# Mutants of a minibinder against a Vibrio anguillarum lectin domain protein

The target was a beta-prism lectin domain-containing protein from Vibrio anguillarum, possibly a single domain of it.

Target sequence: MFGYTGHSTAYTISVNNSDPLFVRSGAAIDAIGISRNAITGGNGGSFNSPLQLNQVASIDITSGKYWWGGEHVLALEFHLKNGSTVFMGSKHYAFSKKTERLQIPENSRIRNIKAWTAGWLIDGLQFEIVSEQANNDVKGIVHAGYTA

Starting minibinder: SPEEEYSRAAERFSRLMRAAGYPPSRDGYSDEGVDRMLAALARQLRGASPELREALRRLRRAWRAYKRARQQ

None of these binders was made or assayed, so every structure and binding effect described is a prediction.

## S14A

S14, in the binder's first helix, lay against target W67 and hydrogen-bonded to its backbone. With alanine there, predicted binding was essentially unchanged, and the starting design remained the reference. A14 lost the hydrogen bond but touched target W67 and F95, so nonpolar contact may have made up for the missing hydroxyl.

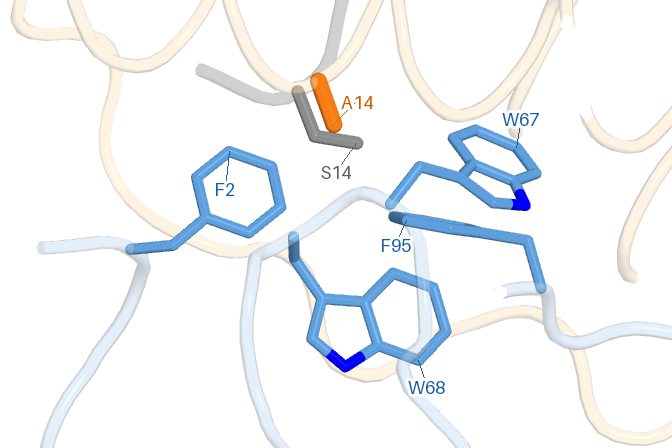
S14A near target F2, W67, W68 and F95, with the old side chain in gray, the new one in orange and target residues in blue. In every panel, a dashed line is a polar contact in that particular model; the text goes by what most predictions agree on, which may be fewer bonds.

## P24Y

Binder P24, in the loop after the first helix, rested on target W68. The tyrosine mutant was predicted to bind much more tightly and became the reference. Y24 kept the W68 contact and also reached target F2 and G3, probably because its large ring could cover surface that proline could not. Elsewhere, binder Y6 gained a hydrogen bond to target W67 and R18 met target F2, while binder E11 lost its polar links to target K65 and S96.

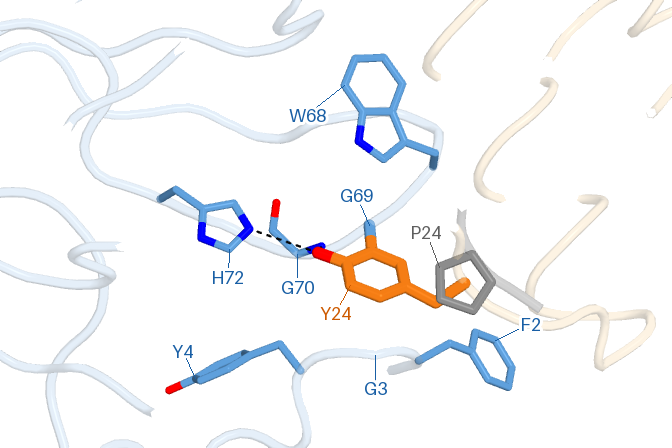
P24Y with target F2, G3, Y4, W68, G69, G70 and H72.

## R26P

In the same binder loop, R26 leaned on target W120. Proline ranked about level with arginine, and the reference was kept. P26 touched target W68 instead, suggesting that one contact with a tryptophan could stand in for another here.

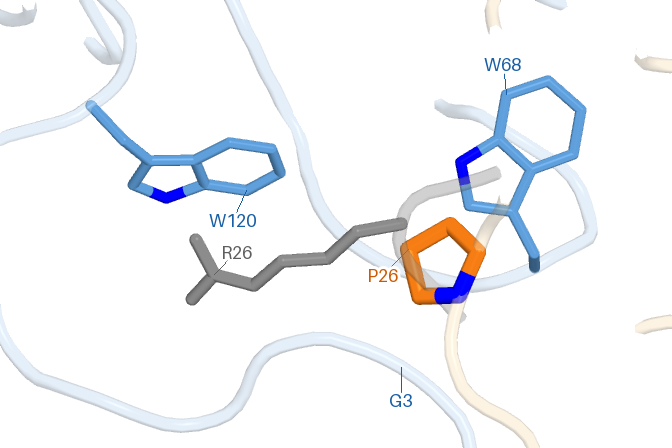
R26P beside target G3, W68 and W120.

## R18D

R18, in the binder's first helix, contacted target F2. Aspartate was expected to enhance affinity, and this mutant took over as the reference. D18 itself had no persistent target contact, but binder Y24 now touched target W67 and hydrogen-bonded to its backbone. The benefit may have been indirect, with the shorter side chain letting the nearby loop settle differently.

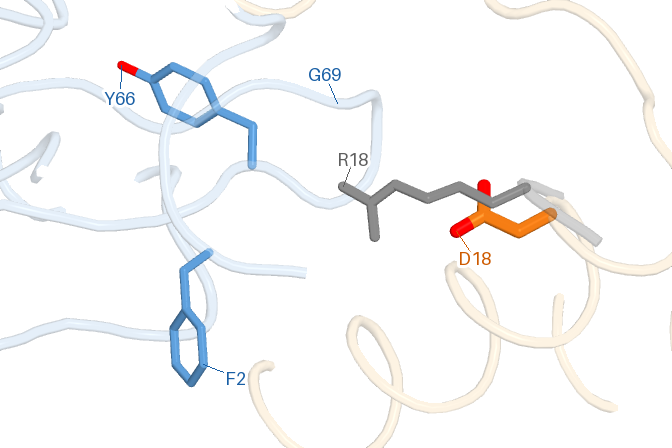
R18D with target F2, Y66 and G69.

## L59F

Binder L59, in the third helix, sat against target W67. The phenylalanine mutant was expected to be a far weaker binder and was dropped. It could not be placed reliably on the target. A rigid, bulkier ring plausibly crowded the space that received W67, or disturbed the binder's helices around it.

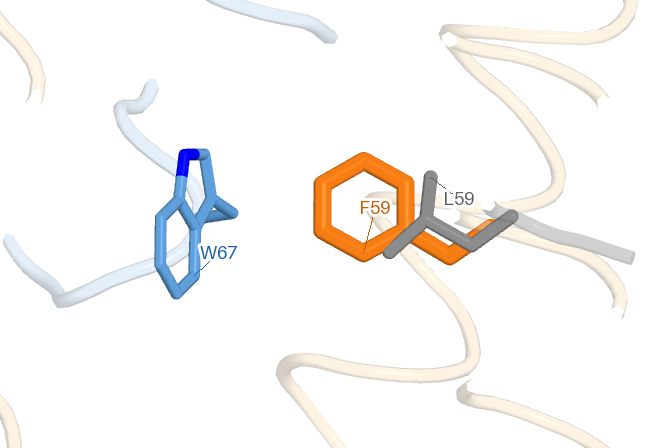
L59F next to target W67.

## E11Y/M37Y/W63L/R70N

These replacements spanned all three binder helices. E11 had touched target F95, M37 had touched W67 and W68, W63 had met Y93, and R70 had met H92. The mutant ranked far below the reference, which stayed in place. No dependable binding arrangement emerged. Added bulk at 37 or lost reach at 63 and 70 could have mattered, but the effects could not be separated.

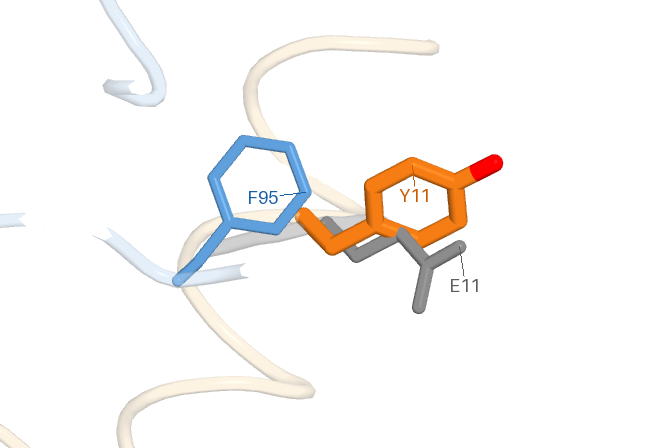
E11Y near target F95, with the mutant laid onto the earlier design's pose.

## Y29L/Y66Q

Binder loop residue Y29 lay against target A27, Y66, W68 and W120, with a hydrogen bond to W68. The binder's own Y66, in the third helix, touched target H92. The double mutant was predicted to bind better and was adopted as the reference.

L29 retained only the W120 contact, while Q66 stayed against H92 and hydrogen-bonded to its backbone. Binder Y24 lost its links to target W67. A flexible amide may have suited the exposed backbone at H92, though neither replacement was tried alone.

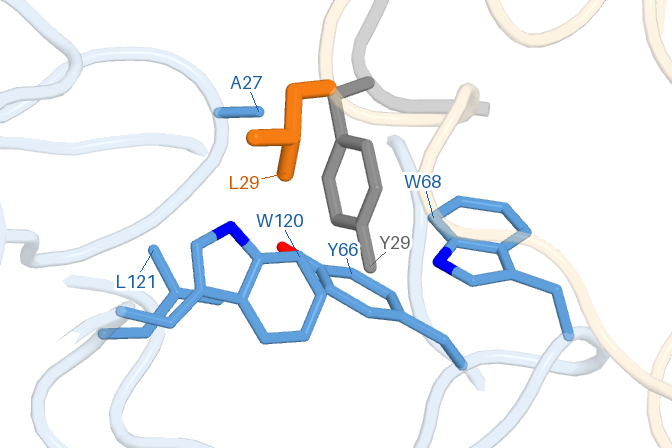
Y29L among target A27, Y66, W68, W120 and L121.

## D18I

In the current reference, binder D18 had come to touch target M1 and F2 and to hydrogen-bond to the F2 backbone. Isoleucine was expected to reduce affinity and was not kept. I18 touched only F2. Its hydrocarbon side chain could not form a hydrogen bond, which may have cost more than the nonpolar contact returned.

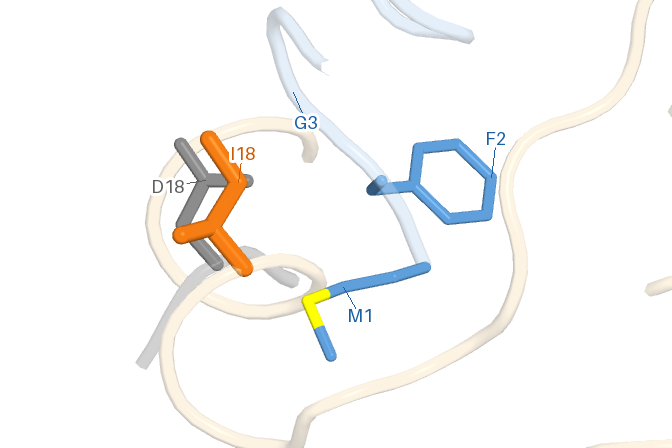
D18I beside target M1, F2 and G3.

## D18L/L29F

Leucine replaced binder D18, the partner of target M1 and F2, and phenylalanine replaced binder L29, which rested on target W120. Together they were predicted to bind more weakly, leaving the reference unchanged. L18 kept only the F2 contact, whereas F29 spread across target A27, Y66, W68, W120 and L121. That wider coverage did not deliver a net gain, and the loss of aspartate could have accounted for the decline.

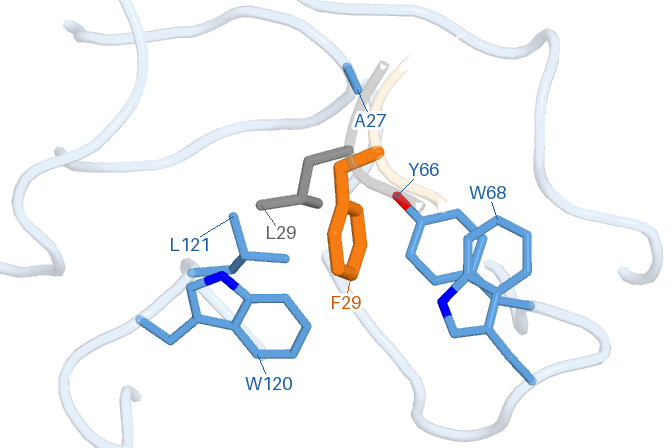
L29F among target A27, Y66, W68, W120 and L121.

## E3G/D18V/D31N/V34K

In the binder's first helix, E3 grazed target K91 and H92, and D18 engaged M1 and F2. In its second helix, D31 hydrogen-bonded to target Y93, and V34 sat against W68 and Y93. Predicted binding was much worse for this mutant, which was set aside. Its position on the target was uncertain. A charged lysine between two aromatic rings was a plausible cause, but any of the replacements could have contributed.

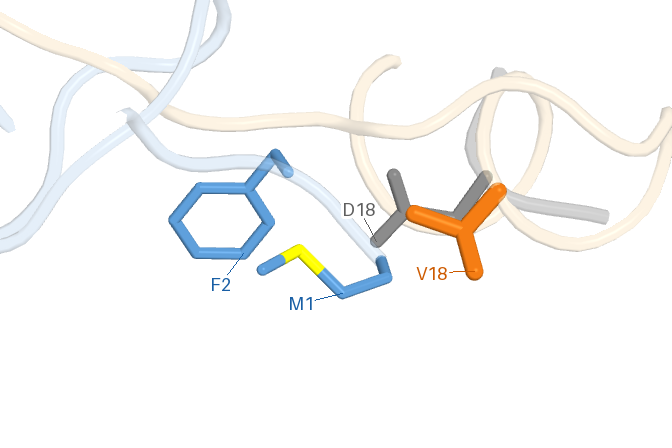
D18V near target M1 and F2, with the mutant superimposed on the earlier design's pose.

## S25G

Binder loop residue S25 only brushed target W68. Glycine made no appreciable difference to the ranking and was not carried forward. G25 had no lasting target contact, and small gains and losses occurred elsewhere, so the serine side chain apparently contributed little.

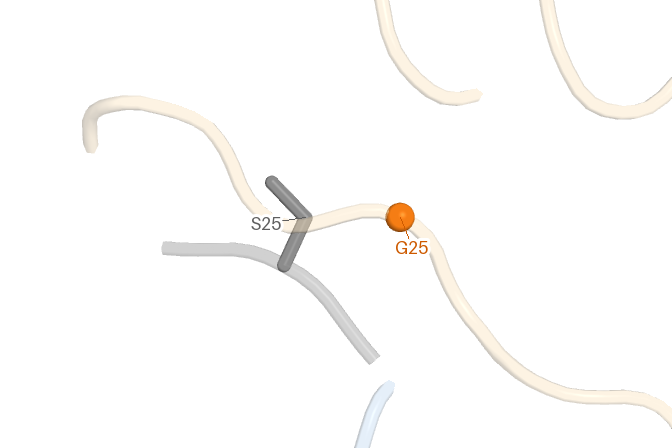
S25G, with no target residue close enough to be drawn.

## Y6G/V34P

Y6, in the binder's first helix, hydrogen-bonded to target W67 and the Y93 backbone and lay against Y93. Binder V34 touched target W68 and Y93. The pair of replacements was expected to reduce affinity sharply, and the reference stood. No trustworthy complex was obtained. Glycine removed the whole tyrosine side chain, and both glycine and proline tend to destabilize helices, so the fold may have suffered along with the contacts.

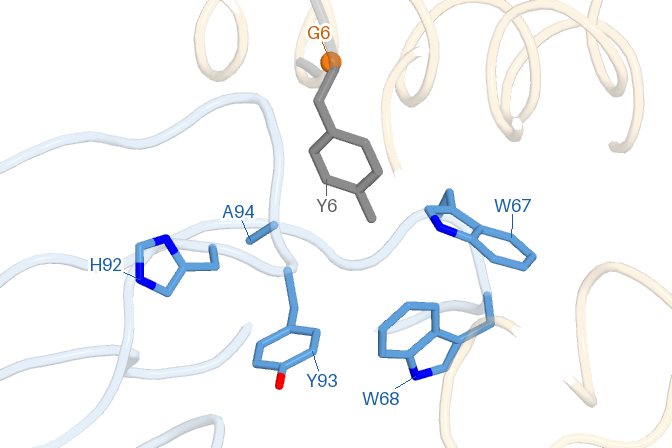
Y6G with target W67, W68, H92, Y93 and A94, the mutant being laid onto the earlier design's pose.

## E3Y/E11L

Both replacements removed a glutamate from the binder's first helix, where E3 had skimmed target K91 and H92, and E11 had touched F95. This mutant ranked far lower and was discarded. It had no well-defined placement, a result the modest original contacts did not explain. Losing negative charge near the target's lysines was one possible factor.

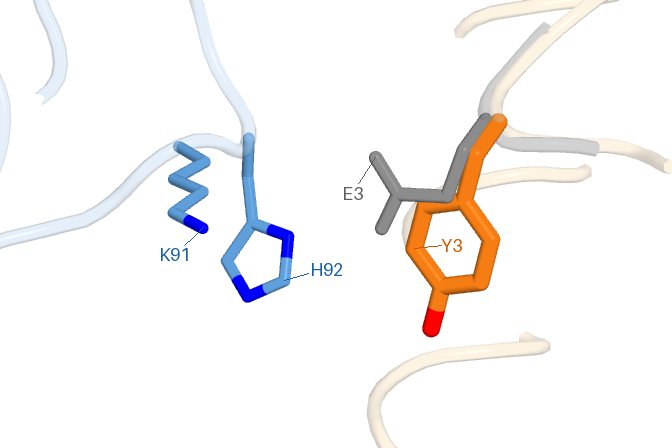
E3Y near target K91 and H92, with the mutant overlaid on the earlier design's pose.

## D18H

Histidine was tried in place of binder D18, which touched target M1 and F2 and bonded to the F2 backbone. The mutant was predicted to bind worse, so aspartate stayed. Like isoleucine, H18 touched F2 but lost the hydrogen bond and the M1 contact. Polarity alone seemed insufficient, perhaps because the ring could not reproduce the carboxylate's geometry.

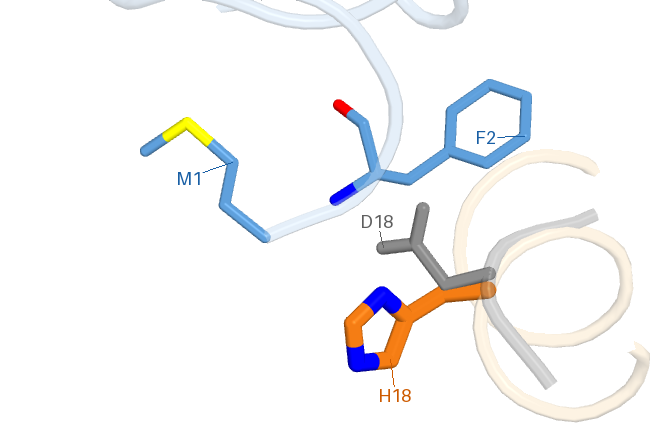
D18H beside target M1 and F2.

## V34L

Binder V34, in the second helix, was set against target W68 and Y93. With leucine, the design was expected to be a weaker binder and did not replace the reference. L34 kept both contacts and added target W67, but binder D18 lost its hold on target F2. The longer side chain may have shifted the binder enough to trade a local gain for a loss farther away.

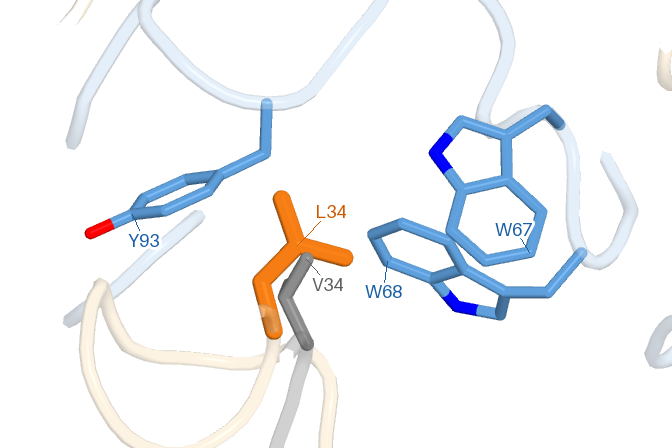
V34L against target W67, W68 and Y93.

## S7D/M17Y/D18R/D27P

In the binder's first helix, S7 touched target F95 and hydrogen-bonded to K97, while D18 engaged target M1 and F2. Neither M17 in that helix nor D27 in the binder loop had a stable target contact. The combination was predicted to bind more tightly and became the new reference.

D7 kept the F95 contact and formed a salt bridge with K97, and P27 came to rest on target W68. Y17 and R18 made no sustained contact, but binder R26 reached target M1, and L29 extended to target A27 and Y66. Charge pairing and a stiffer loop were both plausible contributors, though neither was isolated. Aspartate at 18 was evidently dispensable in this setting.

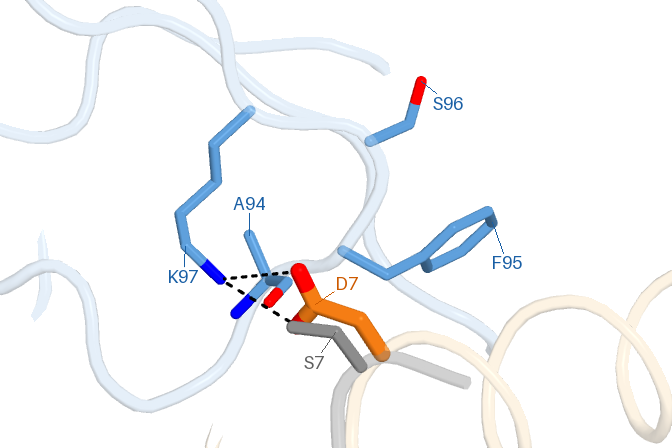
S7D with target A94, F95, S96 and K97.

## Y24P/P27G/L29Y/Q66Y

This mutant restored the starting residues at binder positions 24, 29 and 66 and put glycine at 27. Y24 and P27 had touched target W68, L29 had covered target A27, Y66, W68, W120 and L121, and Q66 had bonded to the target H92 backbone. It was predicted to bind far more weakly and was not retained.

P24 touched target F2 instead of W68, G27 only grazed W68, and Y29 lost W68 and L121. Binder Y66 stayed against H92 without the hydrogen bond. Thinner side-chain coverage of W68 was a likely factor, despite a new backbone hydrogen bond to it from binder S25.

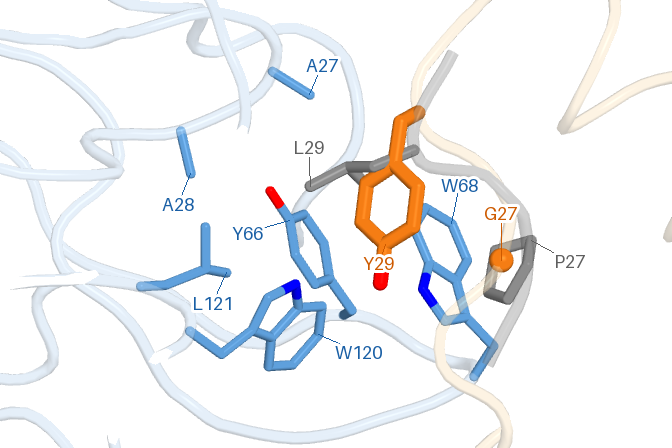
L29Y and P27G with target A27, A28, Y66, W68, W120 and L121.

## Y6R

Binder Y6 lay against target Y93 and hydrogen-bonded to both its backbone and target W67. Arginine ranked far lower, and the reference was retained. The mutant could not be positioned with any certainty. Arginine probably could not supply the tyrosine's combination of a flat ring and a precisely placed hydroxyl, and its charge may have been unwelcome near target K91 and K97.

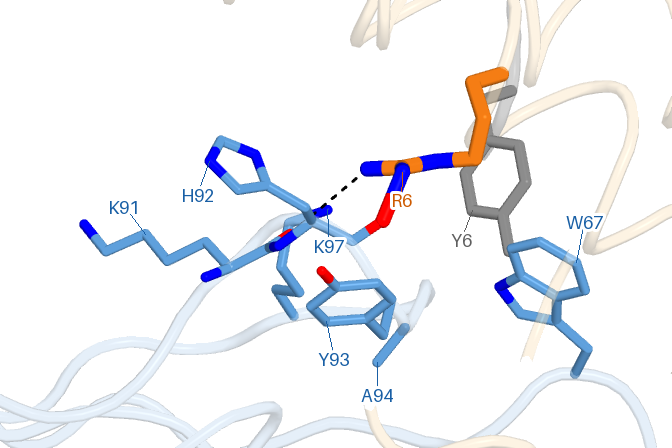
Y6R among target W67, K91, H92, Y93, A94 and K97, with the mutant laid onto the earlier design's pose.

## The resulting design

The best design overall came from the S7D/M17Y/D18R/D27P mutant. Relative to the start it carried S7D/M17Y/P24Y/D27P/Y29L/Y66Q, with position 18 back at arginine. It was predicted to bind far better than the starting design, with a confidently modelled interface.

Final sequence: SPEEEYDRAAERFSRLYRAAGYPYSRPGLSDEGVDRMLAALARQLRGASPELREALRRLRRAWRAQKRARQQ

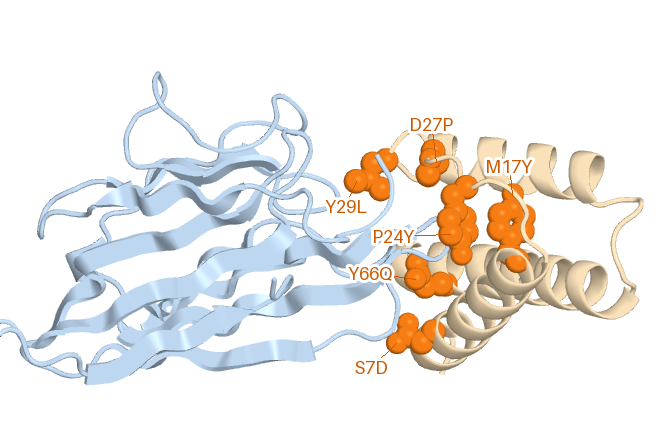
The whole final complex, with the target in pale blue, the binder in pale orange and side chains that differ from the start as orange spheres.

## What the predictions favored

The modelled site consisted mostly of target loops rich in aromatic residues, centered on W67, W68, Y93 and F95. Around target W67, the predictions favored a close-fitting, largely nonpolar lining of binder A10, F13, S14, M37, L38, L41 and L59, although several of these were never varied. Next to it, they favored tyrosine at binder position 6, linking target W67 and Y93, and a compact valine at 34. Binder D31 and W63 also held target Y93.

Over target W68, the predictions favored ring-shaped and nonpolar side chains in the binder loop. Y24 gave the clearest individual gain, while P27 and L29 arrived in successful combinations. At the edges, the preferred design paired an acidic binder D7 with target K97, placed binder Q66 and R70 against target H92, and kept binder E11 on target F95.

The predictions argued against extra bulk at binder positions 34 and 59, arginine at 6, and isoleucine or histidine in place of aspartate at 18, a position whose preference seemed to depend on its surroundings. Combinations that put glycine or proline into helical contact positions, or removed both E3 and E11, also ranked poorly. S14A, S25G and R26P were each tolerated without predicted benefit.